The target is a DUF4054 domain-containing protein from Acinetobacter.

Target sequence (residues cited without a prefix): MNQESIMKVYEVGAFEKYEEGFHAFYRTLDKAKALRLCEKVQEHMLKIPKIDLSASDEEYKAHMEVCALTDKEFKNSTGVDLSLSDYANGFYEIQVHGFDLD

Starting antibody Fv (heavy chain H: and light chain L:, each numbered sequentially): VH: QVQLVQSGGEVKKPGASVKVSCKASGYIFTNSLISWVRQAPGQGLEWMGWISADSGITKYAQKVQGRVSMTIDTHTSTANMELRSLRSDDTAVYYCAKSRIYYGTPPVSRPLDVWGQGTTVTVSS VL: DVVMTQSPLSLPVTLGQPASISCRSSQSLQVSSGNIYLSWFQQRPGQSPRRLIYKGSNRDSGVPDRFSGSGSGTDFTLKISRVEAEDVGVYYCMQSLLLKFTFGGGTKVEIK

Modelled complex:
């Protein structure tokens, strides 16, 4: 029987399979908190609308305001300061990775 | 490995045109904007515009609008930039550089992460 | 159109000492959420530019931790905590709002 307590660190981050791999934006010792944050990121990413590259400057400005509002709501809900529009583009999957502390 | 490899240097006369190519490898070419940035001798960097490797949509800097054309060949993973009606102040090193973007996604916060080696264009009489 | 102003234009630095480079924009590069559309590039002599910092303060992979970016709104700073010989070159800030890119004029870092 193993009585050893292994301290684990949990990272919440964005995974991109072609170039960047996994990039953590949050770390915690609390697994449940990491999993809840991952779910909240995914939920709020769905609120970011798509925008066409040919859009006018005015349309881009309006889009940036929607992204900023969504980020503010996310921060108010979670306490985590994250730019969701960086990840809400189809490149990224939000993941939780666990590591043992030695 | 992600690479952008550019065509060789050129010497041109005023009034001519130049076409610089930029071949991409090591990533999914259509997942990028290709920007062109030039640097005159002893001067700073000047953005000329970008082209979406997916859609072919372009945006040009005002200073070169009307004289520049950017194109994509997805079969060869190559971006091309043509600058017409050359003047002596177009003498510069021309760089291609990529930014990661998908069709229909928001403004880029991580621009120009990989650069080509540069192509020297000399315009002299 | 966003105007980007760097200072100083030339920065002679003693090896092992800190360096500080300023970049100012004519309009805010920080949106209401706090997200920043400002990057820093290094160009060593005879080489292509290399991105060092994105989003104001995020170091790219492989960039030494002696480089740090800071600032908000319209005022941004790149710091090198202890200048090494390999840090000689020209440093550029760049704004990327609205998918329109504008470089600062550059700051040339030289030893001594």
């Amino acid at each position: 029987m193993n009585q050893e307590s292994i301290m684990k660190v949990y990272e919440v981050g964005a995974f991109e399979k072609y170039e960047e791999g996994f990039h953590a934006f949050y770390r915690t010792l609390d697994k449940a908190k990491a999993l809840r944050l991952c779910e909240k990121v995914q939920e709020h990413m769905l609120k970011i609308p798509k925008i066409d590259l040919s859009a006018s400057d005015e349309e881009y400005k309006a889009h940036m305001e929607v992204c900023a509002l969504t980020d503010k709501e996310f921060k108010n809900s979670t306490g985590v300061d994250l730019s969701l529009s960086d990840y809400a583009n189809g490149f990224y999957e939000i993941q939780v990775h666990g590591f043992d502390l030695d | 490995q992600v690479q952008l490899v550019q065509s060789g240097g050129e010497v041109k006369k005023p009034g001519a045109s130049v076409k610089v190519s930029c071949k991409a490898s090591g990533y999914i070419f259509t997942n990028s904007l290709i920007s062109w940035v030039r640097q005159a001798p002893g001067q700073g960097l000047e953005w000329m515009g970008w082209i979406s490797a997916d859609s072919g949509i372009t945006k040009y800097a005002q200073k070169v609008q009307g004289r520049v054309s950017m194109t994509i060949d997805t079969h060869t993973s190559t971006a091309n930039m043509e600058l017409r009606s050359l003047r002596s102040d177009d003498t510069a090193v021309y760089y291609c550089a990529k930014s990661r973007i998908y069709y229909g996604t928001p403004p880029v916060s991580r621009p120009l992460d990989v650069w080509g080696q540069g192509t020297t264009v000399t315009v002299s009489s | 159109d966003v105007v980007m102003t760097q200072s100083p234009l030339s920065l002679p630095v003693t090896l092992g000492q800190p360096a500080s480079i300023s970049c100012r924009s004519s309009q805010s590069l920080q949106v209401s959420s706090g997200n920043i559309y400002l990057s820093w590039f290094q160009q060593r002599p005879g080489q292509s530019p290399r991105r060092l910092i994105y989003k104001g303060s995020n170091r790219d992979s492989g960039v030494p931790d002696r480089f740090s970016g800071s600032g908000s709104g319209t005022d941004f700073t790149l710091k090198i905590s202890r200048v090494e010989a390999e840090d000689v070159g020209v440093y550029y800030c760049m704004q990327s709002l609205l998918l329109k890119f504008t470089f600062g004029g550059g700051t040339k870092v030289e030893i001594k």

All structures and binding effects described here are computed rather than measured.

The first round makes H:Y103N in CDR-H3, and the predicted verdict is that it stabilizes binding. The tyrosine has no steady partner, and the asparagine only brushes Lys50, Asn89 and Phe91. A small polar side chain may simply fit better beside these target loops. This becomes the running best.

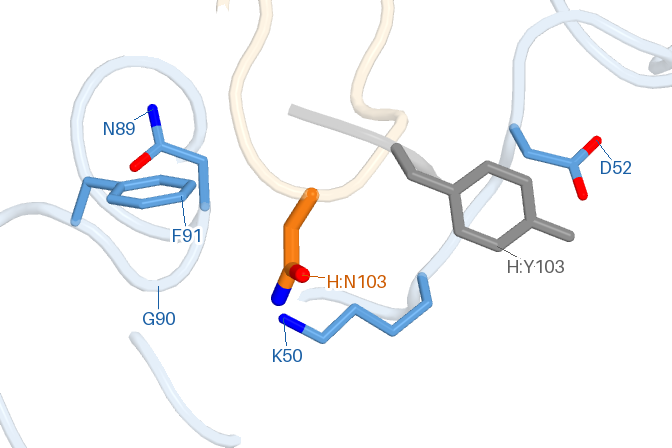
H:Y103N near target Lys50, Asn89 and Phe91, with the old side chain gray, the new one orange and target residues blue. Here and below, any dashes link polar atoms that lie close in one sampled model; the text goes by what most predictions agree on, which may be fewer bonds.

The variant with H:I28L and L:L98E shows improved predicted binding. In CDR-H1, H:Leu28 rests on Tyr18 as the isoleucine did. In CDR-L3, L:Glu98 gives up packing on Lys61 and just grazes Tyr60. Backbone hydrogen bonds appear from H:Pro106 to His63 and from L:Leu97 to Tyr60, suggesting that the loops seat better against this helix. Neither edit can be credited alone, and both carry forward.

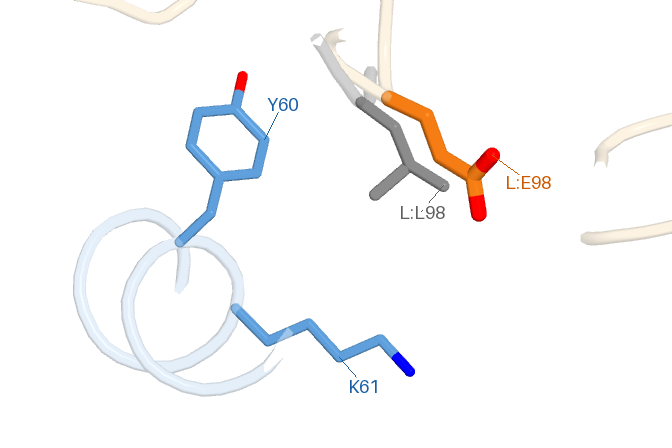
L:L98E beside target Tyr60 and Lys61.

H:T105N with L:E98D is likely a setback. H:Asn105 gains a hydrogen bond to the Ala88 backbone, but L:Asp98 brings its negative charge near Asp57, and the backbone bonds to His63 and Tyr60 disappear. Those costs may outweigh the gain, and the pair is dropped.

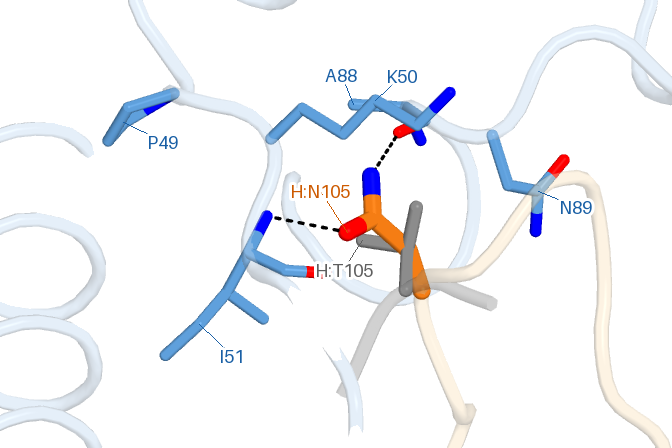
H:T105N near target Lys50, Ala88 and Asn89.

Given L:S32D and L:Y37F in CDR-L1, predicted binding drops sharply. The serine lightly touched Glu65, Ala68 and Lys72, whereas the aspartate finds no steady partner. L:Phe37 still lies on Met64 but lacks the hydroxyl. Farther off, CDR-H2 loses packing on Leu53 and Ser54, and the His63 bond goes. We cannot tell which edit is responsible, and neither is kept.

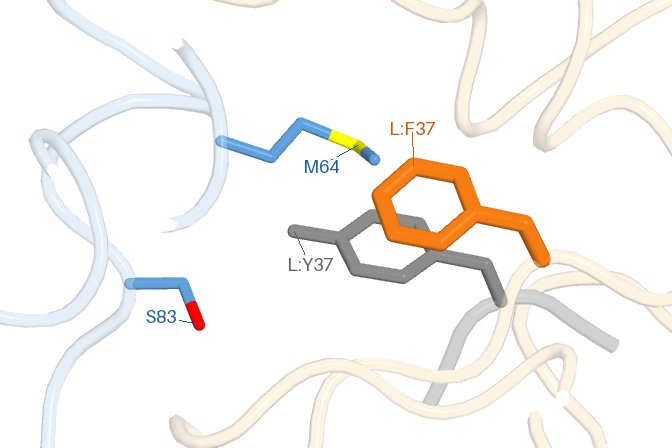
L:Y37F with target Met64 and Ser83.

Swap in H:I57Y and the antibody ends up a weaker binder in the model. The CDR-H2 ring keeps the contacts with Leu53 and Ser54 and adds Asp52, but CDR-H3 loses packing on Leu53, Glu16 and Glu19. The extra bulk perhaps nudges that loop out of place, and the isoleucine stays.

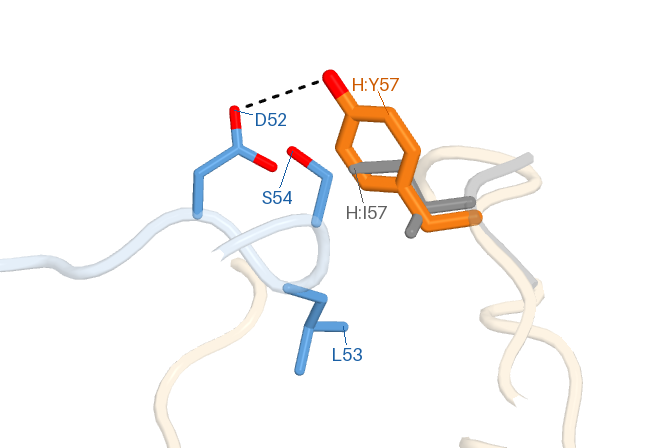
H:I57Y against target Asp52, Leu53 and Ser54.

In the H:K59F variant, the predicted bond with the target is far weaker than in the running best. No reliable pose emerges. This CDR-H2 lysine has no steady target contact at this stage, so the contacts do not explain the result. The lysine is retained.

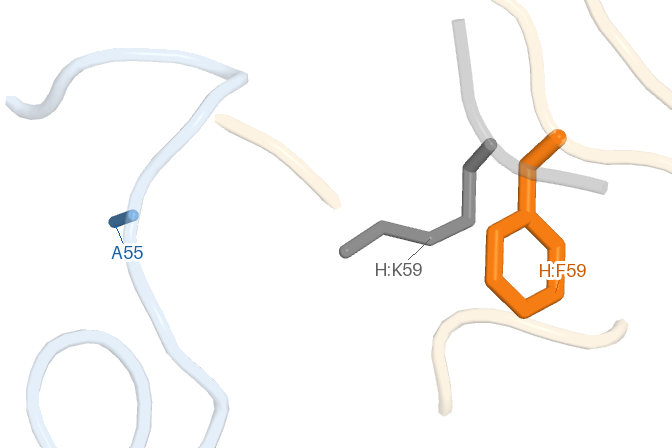
H:K59F near target Ala55.

The next round combines H:Y27A and L:Y37V, and the predicted verdict is strongly destabilizing. The tyrosines packed on Glu19 and Met64 respectively, and their shorter replacements hold on to nothing. The pose shifts, breaking the salt bridges from H:Lys98 to Glu19 and from H:Arg100 to Glu20. One or both rings probably help brace the complex, and both stay.

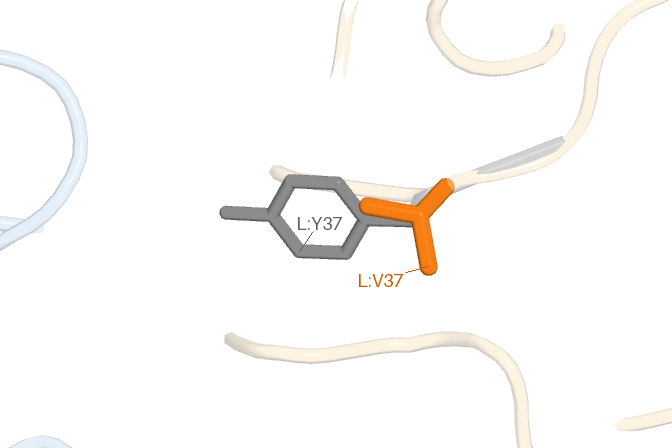
L:Y37V, with the old binder laid onto the new pose and no target residue close enough to draw.

The variant with H:Y27H and H:N31I, both in CDR-H1, shows reduced predicted binding. H:Ile31 keeps the asparagine's contact with Phe91 and adds Tyr18, but H:His27 loses touch with Glu19, and the L:Leu97 bond to Tyr60 goes. The smaller, more polar ring is a plausible culprit, though this round does not isolate it. The pair is set aside.

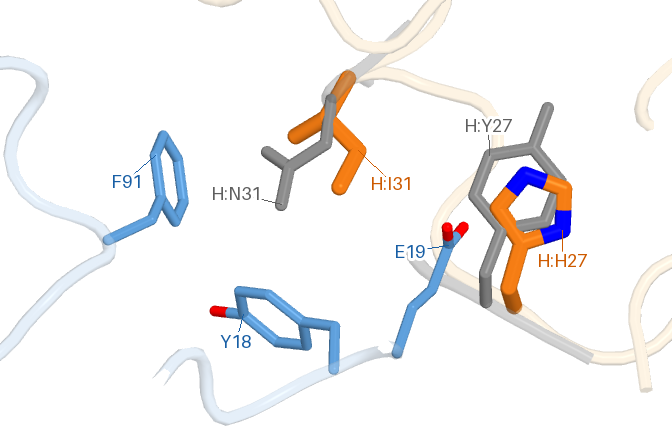
H:N31I and H:Y27H near target Tyr18, Glu19 and Phe91.

H:R100L is likely a severe setback. The CDR-H3 arginine packs against Glu19 and Glu20 and forms salt bridges with them; with leucine, the model cannot place the antibody with any confidence. This acidic patch appears to need a long, positive partner, so the arginine remains.

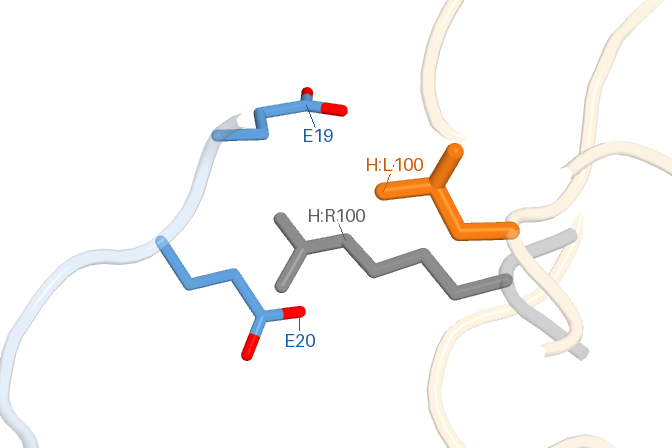
H:R100L facing target Glu19 and Glu20.

With H:Y102L and H:T105L in CDR-H3, computed binding falls steeply. The tyrosine spanned Glu16, Asn89, Phe91 and Tyr92, while H:Leu102 keeps only Asn89 and Phe91. H:Leu105 trades the threonine's glancing contacts for packing on His63, and H:Pro106 loses its bond to that histidine. Lost ring surface or a disturbed loop could be to blame, and neither edit carries forward.

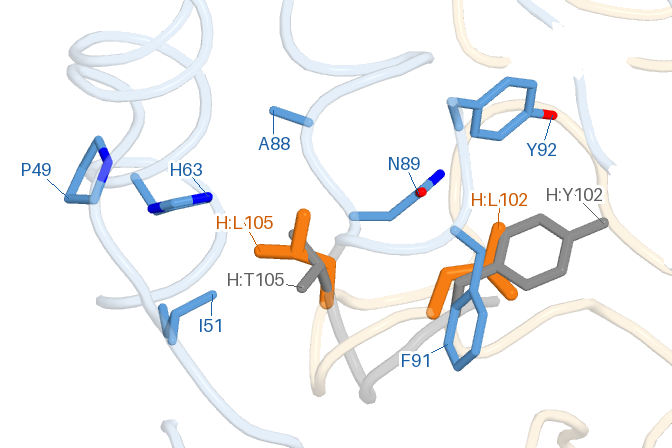
H:Y102L and H:T105L among target His63, Asn89, Phe91 and Tyr92.

Put in H:R110L and we get a much weaker predicted binder. The salt bridge to Glu20 gives way to a faint touch, and H:Pro106, in the same loop, loses its hold on Ile51 and His63. In this background the arginine seems to help position CDR-H3, and it stays.

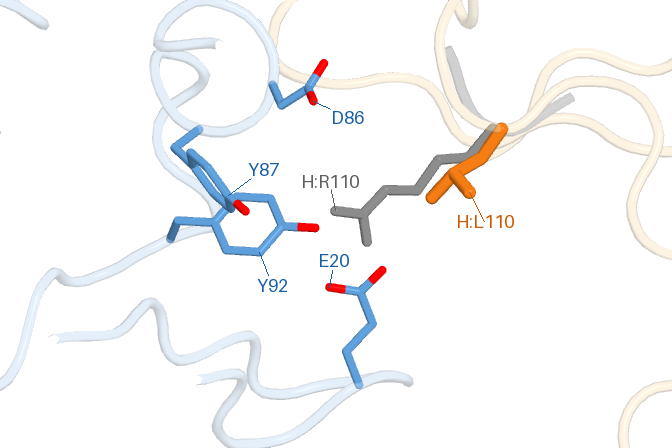
H:R110L near target Glu20, Asp86 and Tyr92.

In the H:N103Y variant, modelled binding is far weaker than in the running best. Restoring the original tyrosine in place of an asparagine that only skims Lys50, Asn89 and Phe91 leaves no trustworthy pose. This agrees with the first round and suggests that the ring is hard to accommodate here. H:Asn103 is kept.

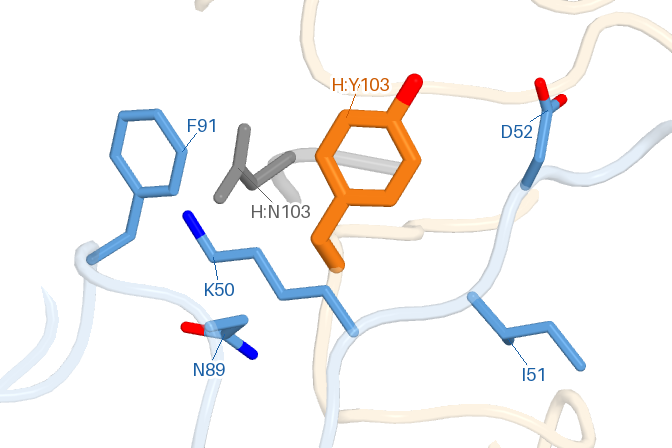
H:N103Y laid onto the earlier pose, near target Lys50, Asn89 and Phe91.

Next come H:I101P and L:L97I, with a predicted verdict of stabilizing. H:Ile101 sat on Leu53, whereas the proline packs against Glu16, Glu19, Glu20 and Phe91 and makes a backbone hydrogen bond to Asn89. Its neighbours H:Arg100 and H:Tyr102 give up some packing. L:Ile97 preserves the backbone bond to Tyr60. Proline may hold CDR-H3 in a favorable shape, although the edits are not tested separately. Both join the running best.

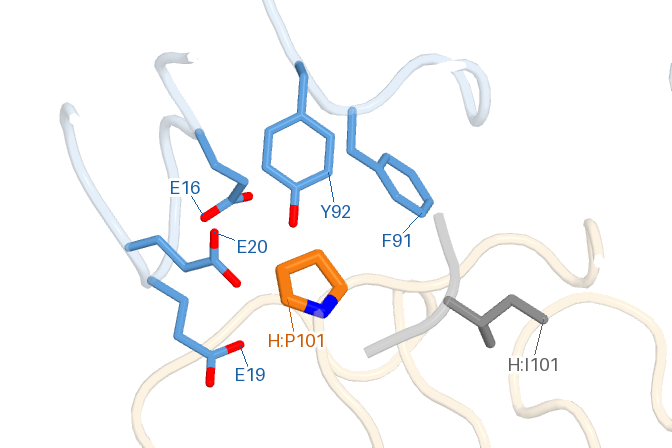
H:I101P near target Glu16, Glu19, Glu20 and Phe91, with the old binder laid onto the new pose.

The variant with H:G104L and L:L99W shows greatly reduced predicted binding. Like the glycine, H:Leu104 hardly engages the target, while L:Trp99 adds Leu53 to the existing Tyr60 contact. Meanwhile H:Pro101 leaves Glu20, H:Pro107 leaves Ser85 and L:Tyr37 leaves Met64. Added bulk at either site could be prising the surfaces apart, and both edits are discarded.

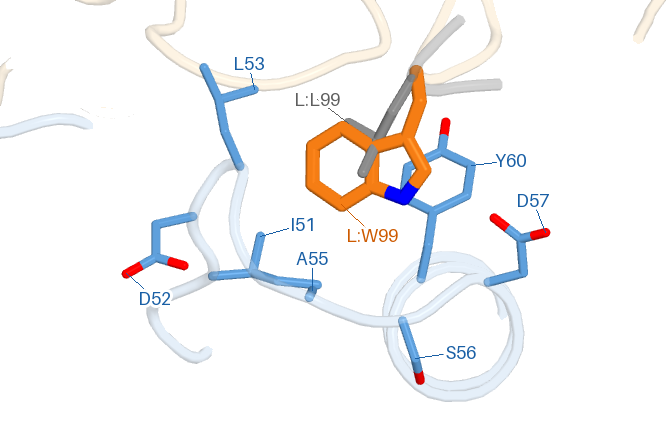
L:L99W near target Leu53, Asp57 and Tyr60.

H:W50M in CDR-H2 is likely an improvement. Methionine packs on Leu53 as tryptophan did, and now H:Ile57 reaches Asp52, while H:Lys59 packs on Leu53 and hydrogen-bonds to its backbone. The slimmer, flexible side chain probably lets this target loop settle closer. That seems to outweigh losing the H:Pro101 packing on Glu16 and Glu19 and the L:Ile97 bond to Tyr60. The edit carries forward.

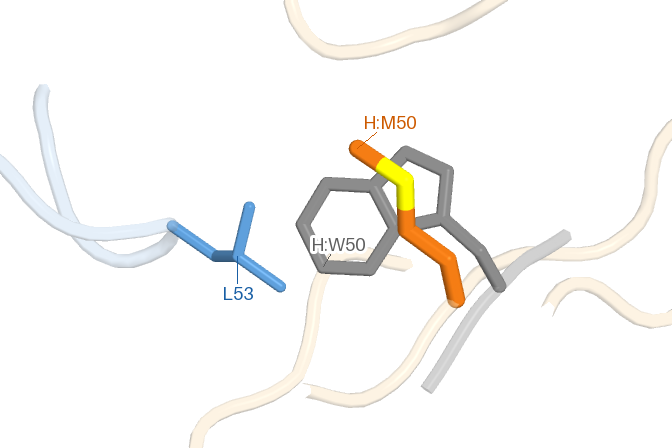
H:W50M against target Leu53.

Given H:N31F, predicted binding stays about level. The phenylalanine keeps the Phe91 contact but cannot make the hydrogen bond that the asparagine now forms with Glu16. Either that bond matters little or the ring makes up for it. The running best is unchanged.

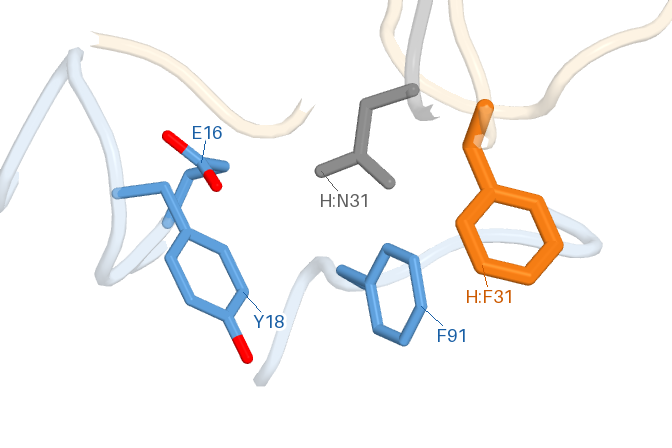
H:N31F near target Glu16, Tyr18 and Phe91.

Swap in H:Y27F and H:R110S and the antibody is expected to bind much like the running best. H:Phe27 still packs on Glu19, suggesting that the ring matters more than the hydroxyl. H:Ser110 makes no steady contact, but by now the arginine only grazes Glu20, which may be why replacing it is tolerated here and was costly earlier. Neither edit is adopted.

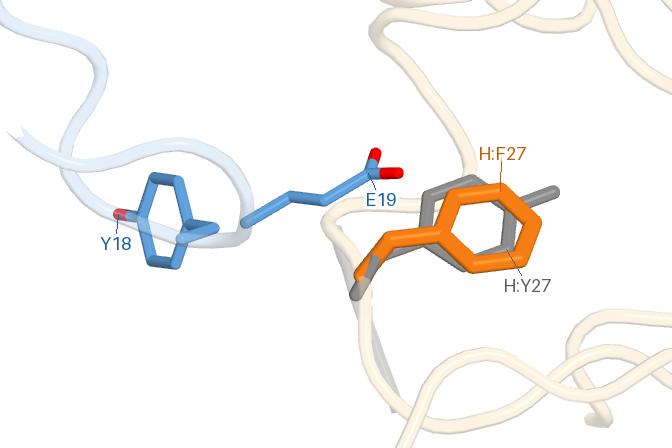
H:Y27F beside target Tyr18 and Glu19.

The overall best carries H:I28L, H:W50M, H:I101P, H:Y103N, L:L97I and L:L98E. It has a confidently modelled interface and is predicted to bind far better than the start.

Final sequence: VH: QVQLVQSGGEVKKPGASVKVSCKASGYLFTNSLISWVRQAPGQGLEWMGMISADSGITKYAQKVQGRVSMTIDTHTSTANMELRSLRSDDTAVYYCAKSRPYNGTPPVSRPLDVWGQGTTVTVSS VL: DVVMTQSPLSLPVTLGQPASISCRSSQSLQVSSGNIYLSWFQQRPGQSPRRLIYKGSNRDSGVPDRFSGSGSGTDFTLKISRVEAEDVGVYYCMQSIELKFTFGGGTKVEIK

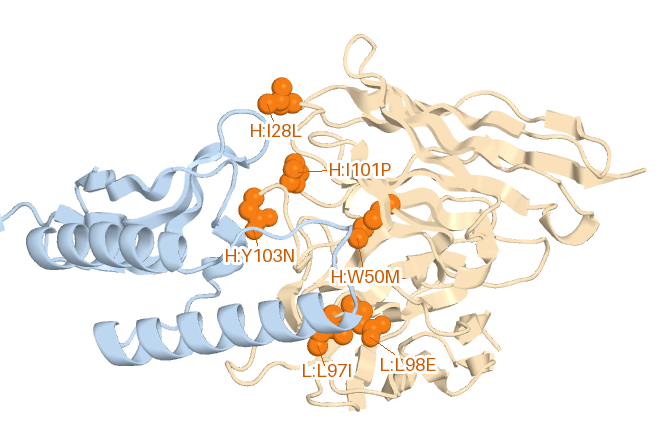
The whole final complex, with the target pale blue, the binder pale orange and side chains that differ from the start as orange spheres.

For this target, the predictions favor positive side chains facing the acidic residues: H:Arg100 at Glu20 above all, with H:Lys98 at Glu19 and L:Lys55 at Asp86 also bridging, though untested. They favor a six-membered aromatic ring at H:27 against Glu19, while H:Leu28 covers Tyr18. Around Leu53, moderately sized hydrophobic residues such as H:Met50 and H:Ile57 do better than large rings, and H:Lys59 bonds to the target backbone. The helix bearing Tyr60 and Met64 meets nonpolar surface from H:Pro106, H:Pro107, L:Leu99 and L:Tyr37. At H:103 the models prefer a small polar residue, and the asparagine ends up bonding to the Ser85 and Ala88 backbones.

The predictions argue against removing the charge at H:100, putting aromatics at H:57, H:59 or H:103, and trimming H:Tyr27 and L:Tyr37 together. Leucines substituted into CDR-H3 fare poorly in every variant that has them. H:31 and H:110 look more forgiving, though the freedom at H:110 is seen only after its salt bridge has faded.